Interviewer: The target is a bacterial Thoeris ThsB protein with a TIR-like domain, part of an antiphage defence system. Its site is a patch of helices and loops with a few strand residues, and the design is an 82-residue minibinder.

Target sequence: MQNYGILSGLRIPPKHKVFISYHHANDQWDRDRFENLFSNYYSVFISKSVQIGEISAFLKTDTIRQKIRDEYLRDSTVTVVLIGKETWKRKNVDWEIGASLRHTILNSRSGLLGIFLPDHPDFGRDKYIPYITPPRLHYCAKCGYATLHDWSDDPAIVSQWIEGAFNRRFKVDPDNSFPSFINNKSGERWSE

Starting binder: VDDYDQFEKLFDLSDDEYDEFAAALAAGSVAELRRLFRRGKRRAGIESDEEDEEDDFRSFLFIASRRLRARRLADDDDDRRR

Computed backbone of the complex, before any changes:
């Protein structure tokens, strides 16, 4: 028997806070579009990354303080990697994936998923090329901790992906064995 | 053993540095947060050119804030009362 008090109100599922890992210079438009499409659907909470530059004459100090608090004081539980043409090269993406997977007495893991952007060579294909996908994400997809998807505008589909990633935190052990990047990668593909 | 040591050194803040980090977050002090980030880079021997520094700083903020939260969860047994 449910005790939700149907006459007294709606039960609202908790929102997930999603951290978006992406190639900032190339894919900022796609990151912003992701937030615009999905931030209010099915209790998925996606906070916009704060541009943290030097203090600007156009921004008030209190506004900057609030943006920092909104972005960094709240816990995220799912990491979404937006996979553009050069995302595999970026050390900040590798670091963010690695930190999302770390499980210690002091730290909880985040769920992990990847979304191929429409301009990526593997978009729309049945298989992907591991050597132009972020390697830490690839090994997590190979072991079943992460899933990889083509971009979708459908909030119901994206919400299912995020719920799946959240739930896999308790069911699958990630593969976090790839050596951390020290520098951005270059060339046409990475190698082991 | 090996190359992950440089990565970990960037985020290996001392207890005092975590207190500084928490205070800087609460105050919204970008300057203090950047100072902690630069100190971490020196500790790790990691370089960022100006084009990468902002991305690396955002990663630092993401990762350090997760570690701060994990430390606070463990601090239920904090021996400040000892």
């Amino acid at each position: 028997m449910q005790n939700y008090g149907i006459l007294s109100g709606l039960r609202i599922p908790p929102k997930h806070k999603v951290f978006i890992s992406y190639h900032h210079a190339n894919d900022q438009w796609d990151r912003d579009r992701f937030e615009n499409l999905f931030s209010n659907y099915y209790s998925v909470f996606i906070s916009k990354s704060v541009q943290i530059g030097e203090i600007s004459a156009f921004l008030k100090t209190d506004t900057i303080r609030q943006k920092i608090r909104d972005e960094y004081l709240r816990d995220s539980t799912v990491t979404v990697v937006l996979i553009g043409k050069e995302t595999w090269k970026r050390k900040n993406v590798d670091w963010e994936i690695g930190a999302s997977l770390r499980h210690t007495i002091l730290n909880s893991r985040s769920g992990l998923l990847g979304i191929f952007l429409p301009d990526h060579p593997d978009f729309g294909r049945d298989k992907y090329i591991p050597y132009i996908t972020p390697p830490r994400l690839h090994y997590c997809a190979k072991c079943g901790y992460a899933t990889l998807h083509d971009w979708s505008d459908d909030p119901a589909i994206v919400s299912q992906w995020i719920e799946g990633a959240f739930n896999r935190r308790f069911k699958v052990d990630p593969d976090n064995s790839f050596p951390s990047f020290i520098n951005n990668k270059s060339g046409e593909r990475w190698s082991e | 053993v090996d190359d992950y040591d440089q990565f970990e050194k960037l985020f290996d803040l001392s207890d005092d540095e975590y207190d500084e980090f928490a205070a800087a977050l609460a105050a919204g002090s970008v300057a203090e947060l950047r100072r902690l980030f630069r100190r971490g880079k020196r500790r790790a021997g990691i370089e960022s050119d100006e084009e990468d520094e902002e991305d690396d700083f955002r990663s630092f903020l993401f990762i350090a804030s997760r570690r701060l939260r994990a430390r606070r969860l463990a601090d239920d047994d904090d021996d400040r009362r000892r």

How do they meet?

Designer: Mainly through binder helix 4, which runs from target R90 and K91, past W95, to D75. All structures and outcomes here come from computed complexes, not from measurement. Mutations always name binder residues, and each design is compared with the working design, the best so far.

Interviewer: What happens with A27N/R66L/R69Y?

Designer: The modelled interface deteriorates. On helix 4, leucine cannot keep R66's hydrogen bonds to target S76, S108 and S110, and tyrosine drops the salt bridge to target D75. On helix 2, N27 loses the backbone bond to target R65. The binder shifts, and its new contacts with target F45 and L59 apparently do not compensate.

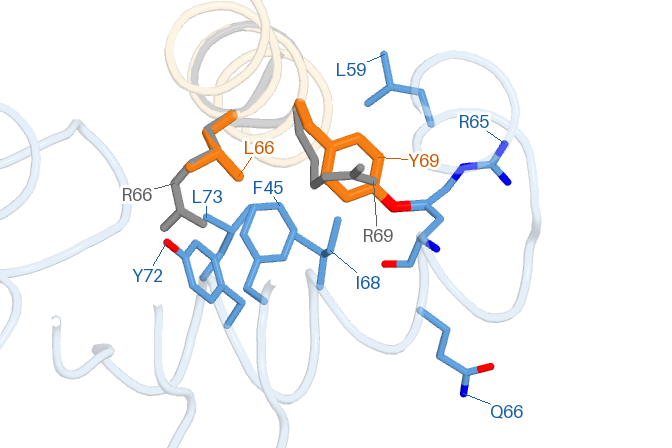
R69Y and R66L near target F45, L59 and Y72, with the old binder laid onto the new pose, old side chains gray, new ones orange and target residues blue. These views use one predicted model apiece and draw its polar contacts as dashes; the description keeps to bonds found in a majority of the models.

Interviewer: And L10A/D55E?

Designer: The modelled interface holds level, so neither is kept. Alanine in the binder loop no longer reaches target W95. On helix 4, E55 preserves the negative charge and the salt bridge to target R90, and adds a bond to the backbone of target H24.

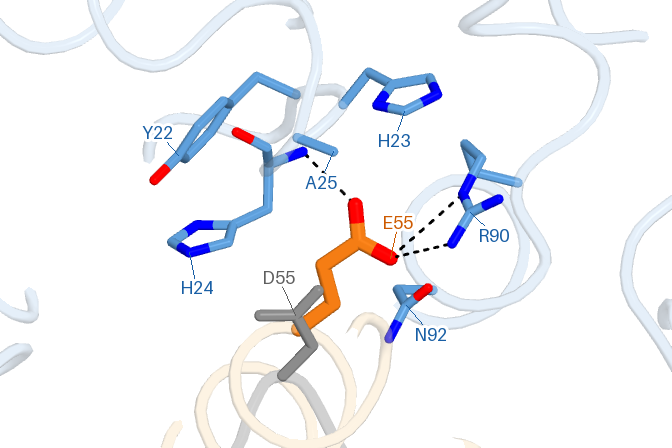
D55E beside target H24, R90 and N92.

Interviewer: What about D56E/F62L, both on helix 4?

Designer: With these, the modelled interface deteriorates. Binder E56 still pairs with target K91, and binder L62 still lies against target F19 and E96, adding F45. Binder S65 leaves target Y72, but the contacts offer no clear explanation.

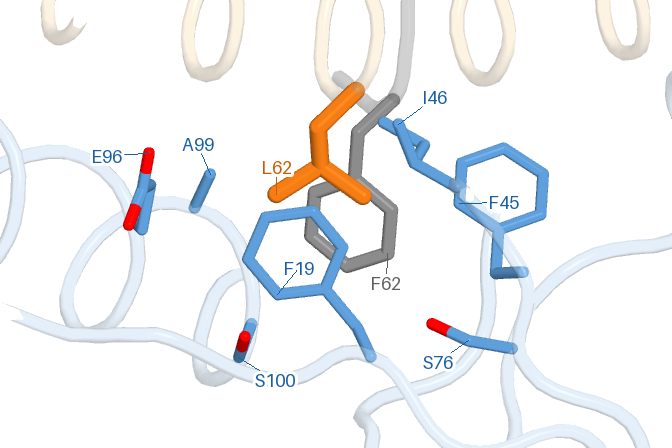
F62L among target F19, F45 and E96.

Interviewer: How does E54D/S65L fare on the same helix?

Designer: The modelled interface deteriorates. The shorter aspartate loses a faint contact with target I52. Leucine only grazes target Y72, where serine sat snugly, and binder L61 loses that ring too, so the extra bulk may fit poorly.

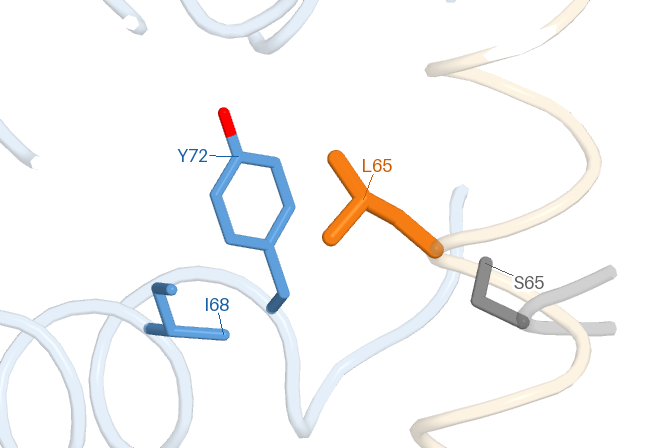
S65L near target I68 and Y72.

Interviewer: What does L25F/R66H do?

Designer: It makes the modelled interface deteriorate. On helix 2, phenylalanine extends its reach from target L73 to target I68 and R69. Histidine, however, makes none of binder R66's hydrogen bonds, probably because it is too short to reach the same partners.

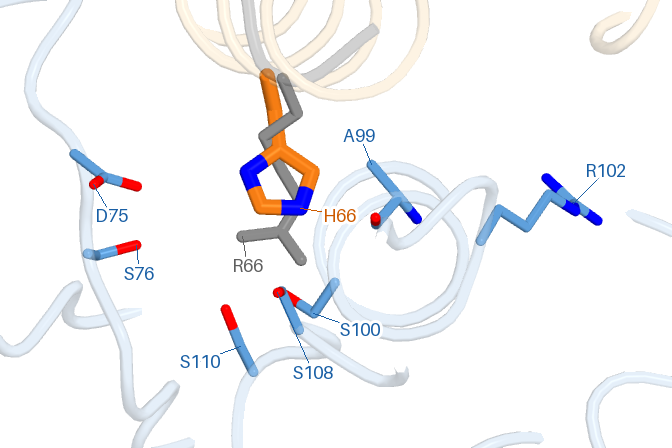
R66H near target S76, S108 and S110.

Interviewer: And R58Y/F62M?

Designer: The modelled interface is about as good as before, and the start remains the working design. Binder Y58 keeps target H24, adds F19, Y22 and I46, and bonds to the I20 backbone. Binder M62 stays against target F19. But the pose shifts and contacts with target R65 and Y72 are lost, perhaps cancelling the gains.

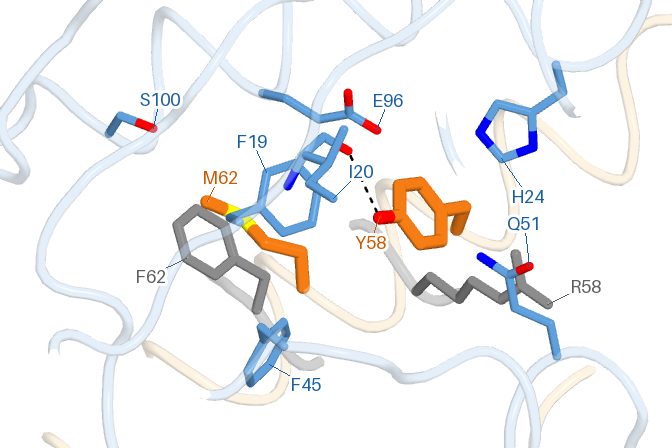
R58Y and F62M with target F19, I20, H24 and F45.

Interviewer: What comes of A26E/E54Q?

Designer: The modelled interface improves, and this becomes the working design. On helix 2, E26 retains the backbone bond to target R69, adds a salt bridge to it and rests against target L73. Binder Q54 only brushes target Q51 and I52. The new charge pair is a plausible cause, but neither mutation appears alone.

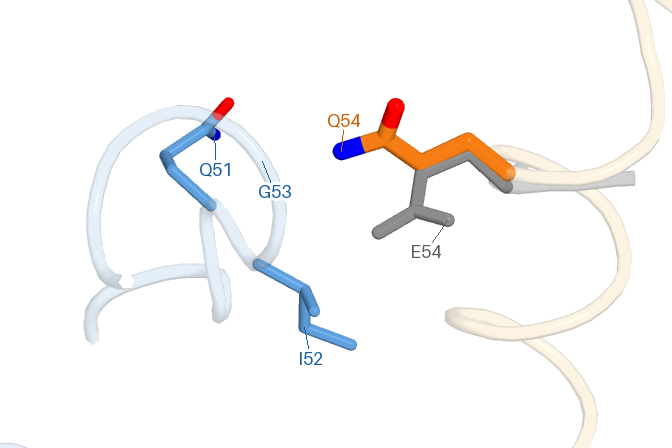
E54Q beside target Q51, I52 and G53.

Interviewer: From there, E26R/R66K?

Designer: There is little change in the modelled interface, and neither carries forward. Binder R26 keeps the backbone bond but loses the salt bridge, which suggests that bridge is dispensable. Binder K66, still long and positive, bonds to target S110 and pairs with target D75.

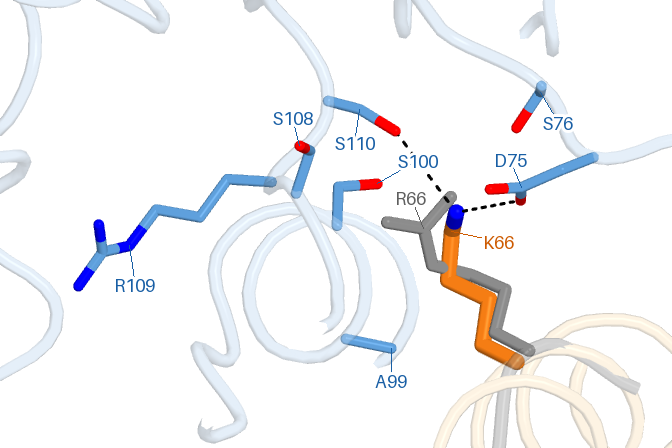
R66K near target D75, S76 and S110.

Interviewer: What about L25F/D55L/R66I?

Designer: Here the modelled interface deteriorates. Binder L55 cannot form the salt bridge to target R90, and binder I66 trades hydrogen bonds to target S76 and S110 for contact with A99. Binder F25 reaches target I68, and the pose shifts. Removing charges at two points along helix 4 probably loosens its anchoring.

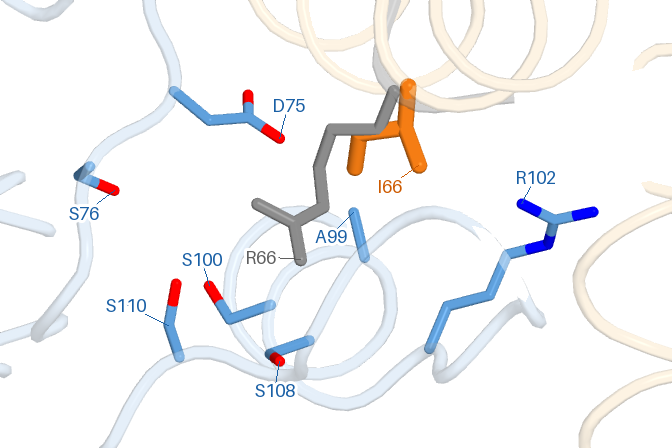
R66I near target S76, A99 and S110.

Interviewer: And L25R/Q54S/R69Y?

Designer: The modelled interface deteriorates sharply. Binder R25 leaves target Y72 and L73 and brings a charge beside the nonpolar I68. Binder Y69 still touches target D75, but without the salt bridge or the bond to the L73 backbone. Binder S54 has no lasting contact. The loss may reflect weaker packing and pairing together.

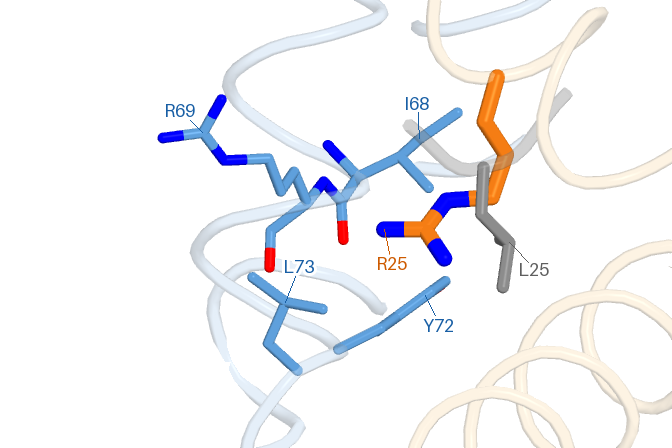
L25R near target I68, Y72 and L73.

Interviewer: How does L33W/R58D/R69L turn out?

Designer: The modelled interface deteriorates. On helix 3, tryptophan gains firmer contact with target I68. But the short D58 loses arginine's hydrogen bonds to target H24 and V50, and binder L69 cannot pair with target D75. Those polar losses seem to outweigh the added packing.

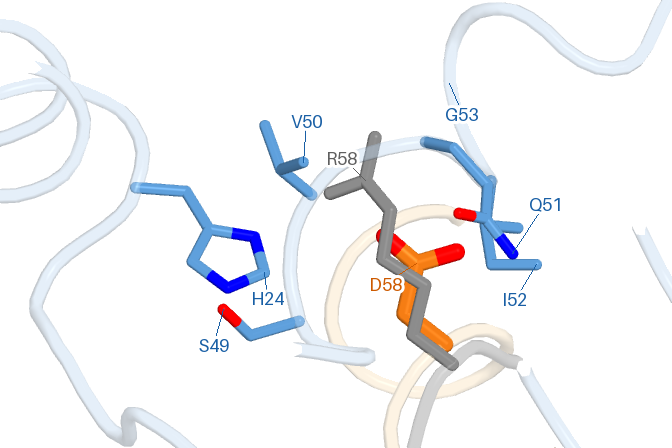
R58D near target H24, S49 and V50.

Interviewer: What happens with R66H/A70S?

Designer: Again the modelled interface deteriorates. Histidine finds a hydrogen bond to target D75 but gives up those to S76 and S110. A turn further along helix 4, serine only skims target T104, where alanine made steady contact.

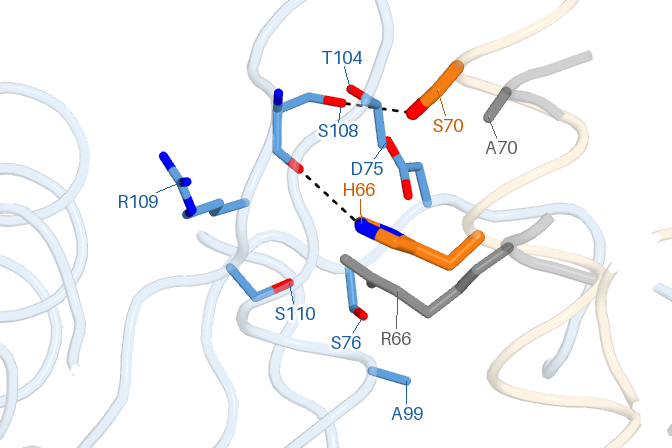
R66H and A70S with target D75, T104 and S110.

Interviewer: And F7Y/K41L?

Designer: The modelled interface improves, so both join the working design. On helix 1, Y7 meets target W95 and S180 just as phenylalanine did, while position 41 on helix 3 has no stable contact before or after. Elsewhere, binder V30 gains target V50 and binder I46 gains target W95, so the benefit may be indirect.

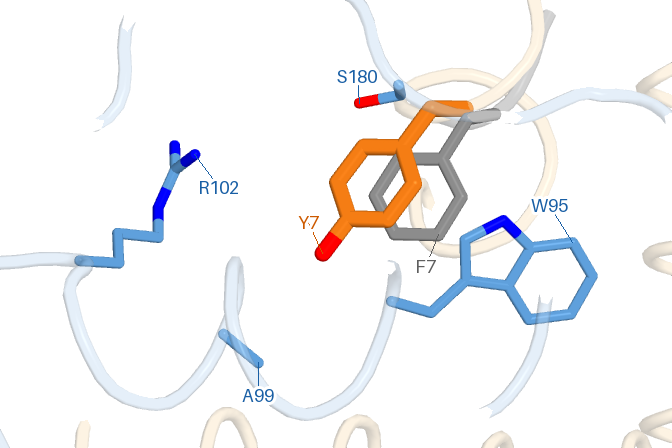
F7Y near target W95, R102 and S180.

Interviewer: What does R58L/L61F do?

Designer: This pair makes the modelled interface deteriorate. Leucine cannot supply arginine's hydrogen bonds to target Y22, H24 and Q51. Binder F61, also on helix 4, leaves target V50 and Y72 for I55 as the pose shifts, and binder L25 loses target Y72 as well.

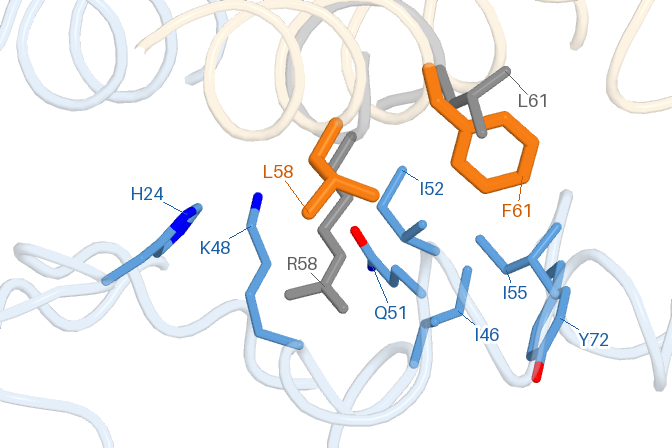
R58L and L61F with target H24, I52, I55 and Y72.

Interviewer: What about Q6E/F37M/F57L?

Designer: The modelled interface improves, and all three are carried forward. Their own contacts do not explain it: E6 on helix 1 loses target I182, L57 on helix 4 loses target V50, and position 37 on helix 3 remains without a steady partner. Neighbours may settle differently, since binder Y7 moves to target R102, binder F11 meets target W95 and binder V30 meets target I52.

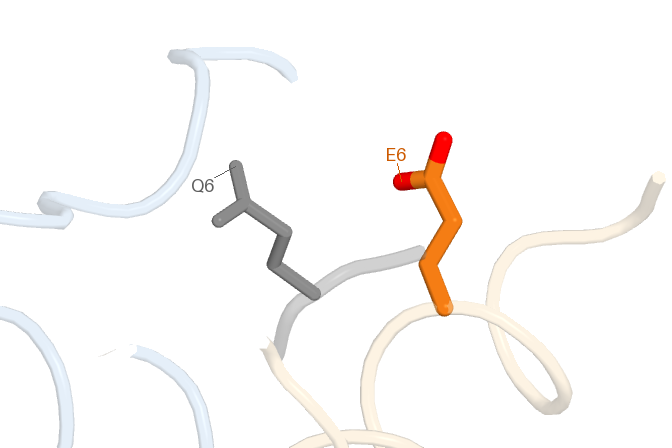
Q6E, with the old binder laid onto the new pose and no target residue close enough to be drawn.

Interviewer: How does L25T/L61I fare?

Designer: The modelled interface deteriorates. The smaller, more polar threonine touches target I68 instead of Y72, while isoleucine keeps its contact with target Y72. Binder F62 also loses target F45, so poorer coverage of these aromatic rings may be responsible.

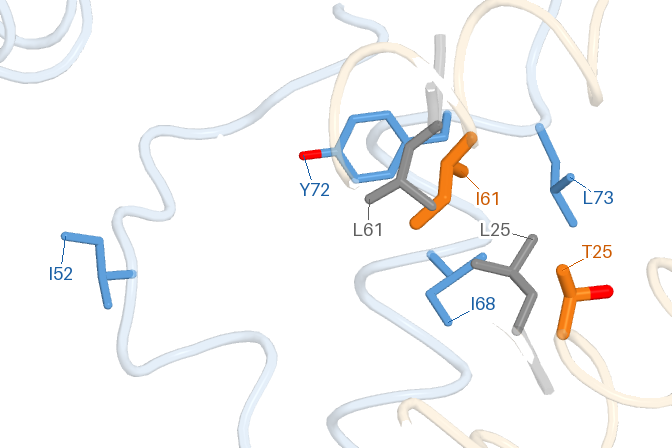
L25T and L61I near target I68, Y72 and L73.

Interviewer: And Y7F/Q54D?

Designer: The modelled interface stays much the same, and neither is kept. Binder F7 adds target G98 and A99 to its R102 contact, and binder D54 adds target I52 to H24. Possibly offsetting this, binder L25, V30 and F62 lose target Y72, I52 and F45, respectively.

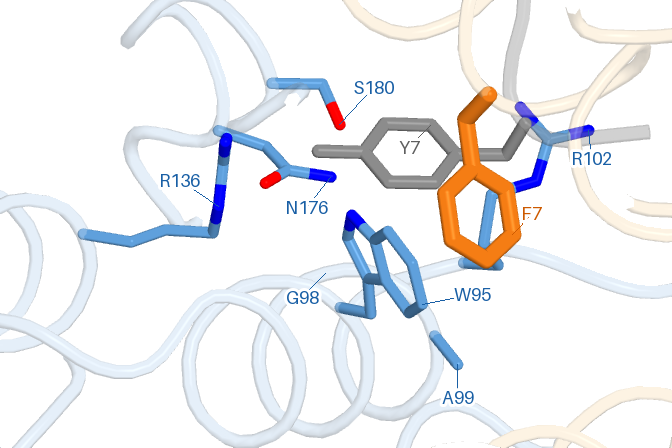
Y7F near target G98, A99 and R102.

Interviewer: Which design is best overall?

Designer: The one carrying Q6E/F7Y/A26E/F37M/K41L/E54Q/F57L. Its modelled interface improves greatly on the start and is predicted with confidence.

Final binder: VDDYDEYEKLFDLSDDEYDEFAAALEAGSVAELRRLMRRGLRRAGIESDEEDEQDDLRSFLFIASRRLRARRLADDDDDRRR

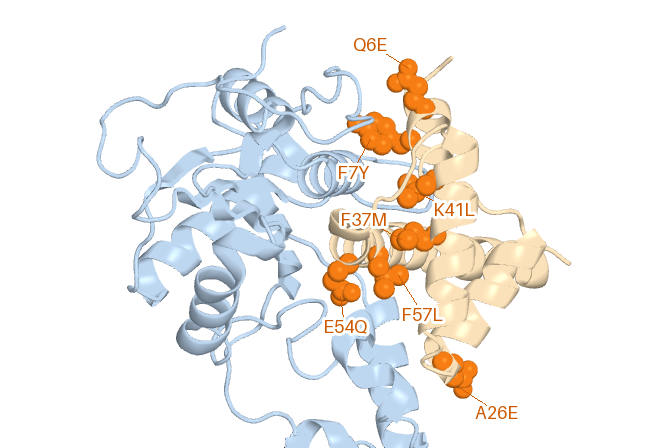
The final complex, with the target pale blue, the binder pale orange and side chains that differ from the start as orange spheres.

Interviewer: What does this target want from a binder?

Designer: The predictions favor a helix with an acidic start, a nonpolar middle and a basic end. Binder D52, D55 and D56 pair with the target's R90 and K91 patch, and binder S59 bonds to target N92 and E96. Binder F62 and I63 cover target F19, F45, W95 and A99. Binder R66 and R69 pair with target D75, and R66 also bonds into the target's S108 to S110 loop.

Around that helix, they favor leucines at binder 25 and 61 against target Y72, and nonpolar residues at binder 10, 11, 41 and 46 around target W95. Binder E26 suits target R69, though arginine appears tolerated there, as do binder E55, Y58, M62 and K66.

They disfavor histidine or aliphatic residues at binder 66, uncharged replacements at 69, aspartate or leucine at 58, leucine at 55 or 65, and the replacements seen at 25 and 61. Every mutation comes with others, so each of these preferences is an inference.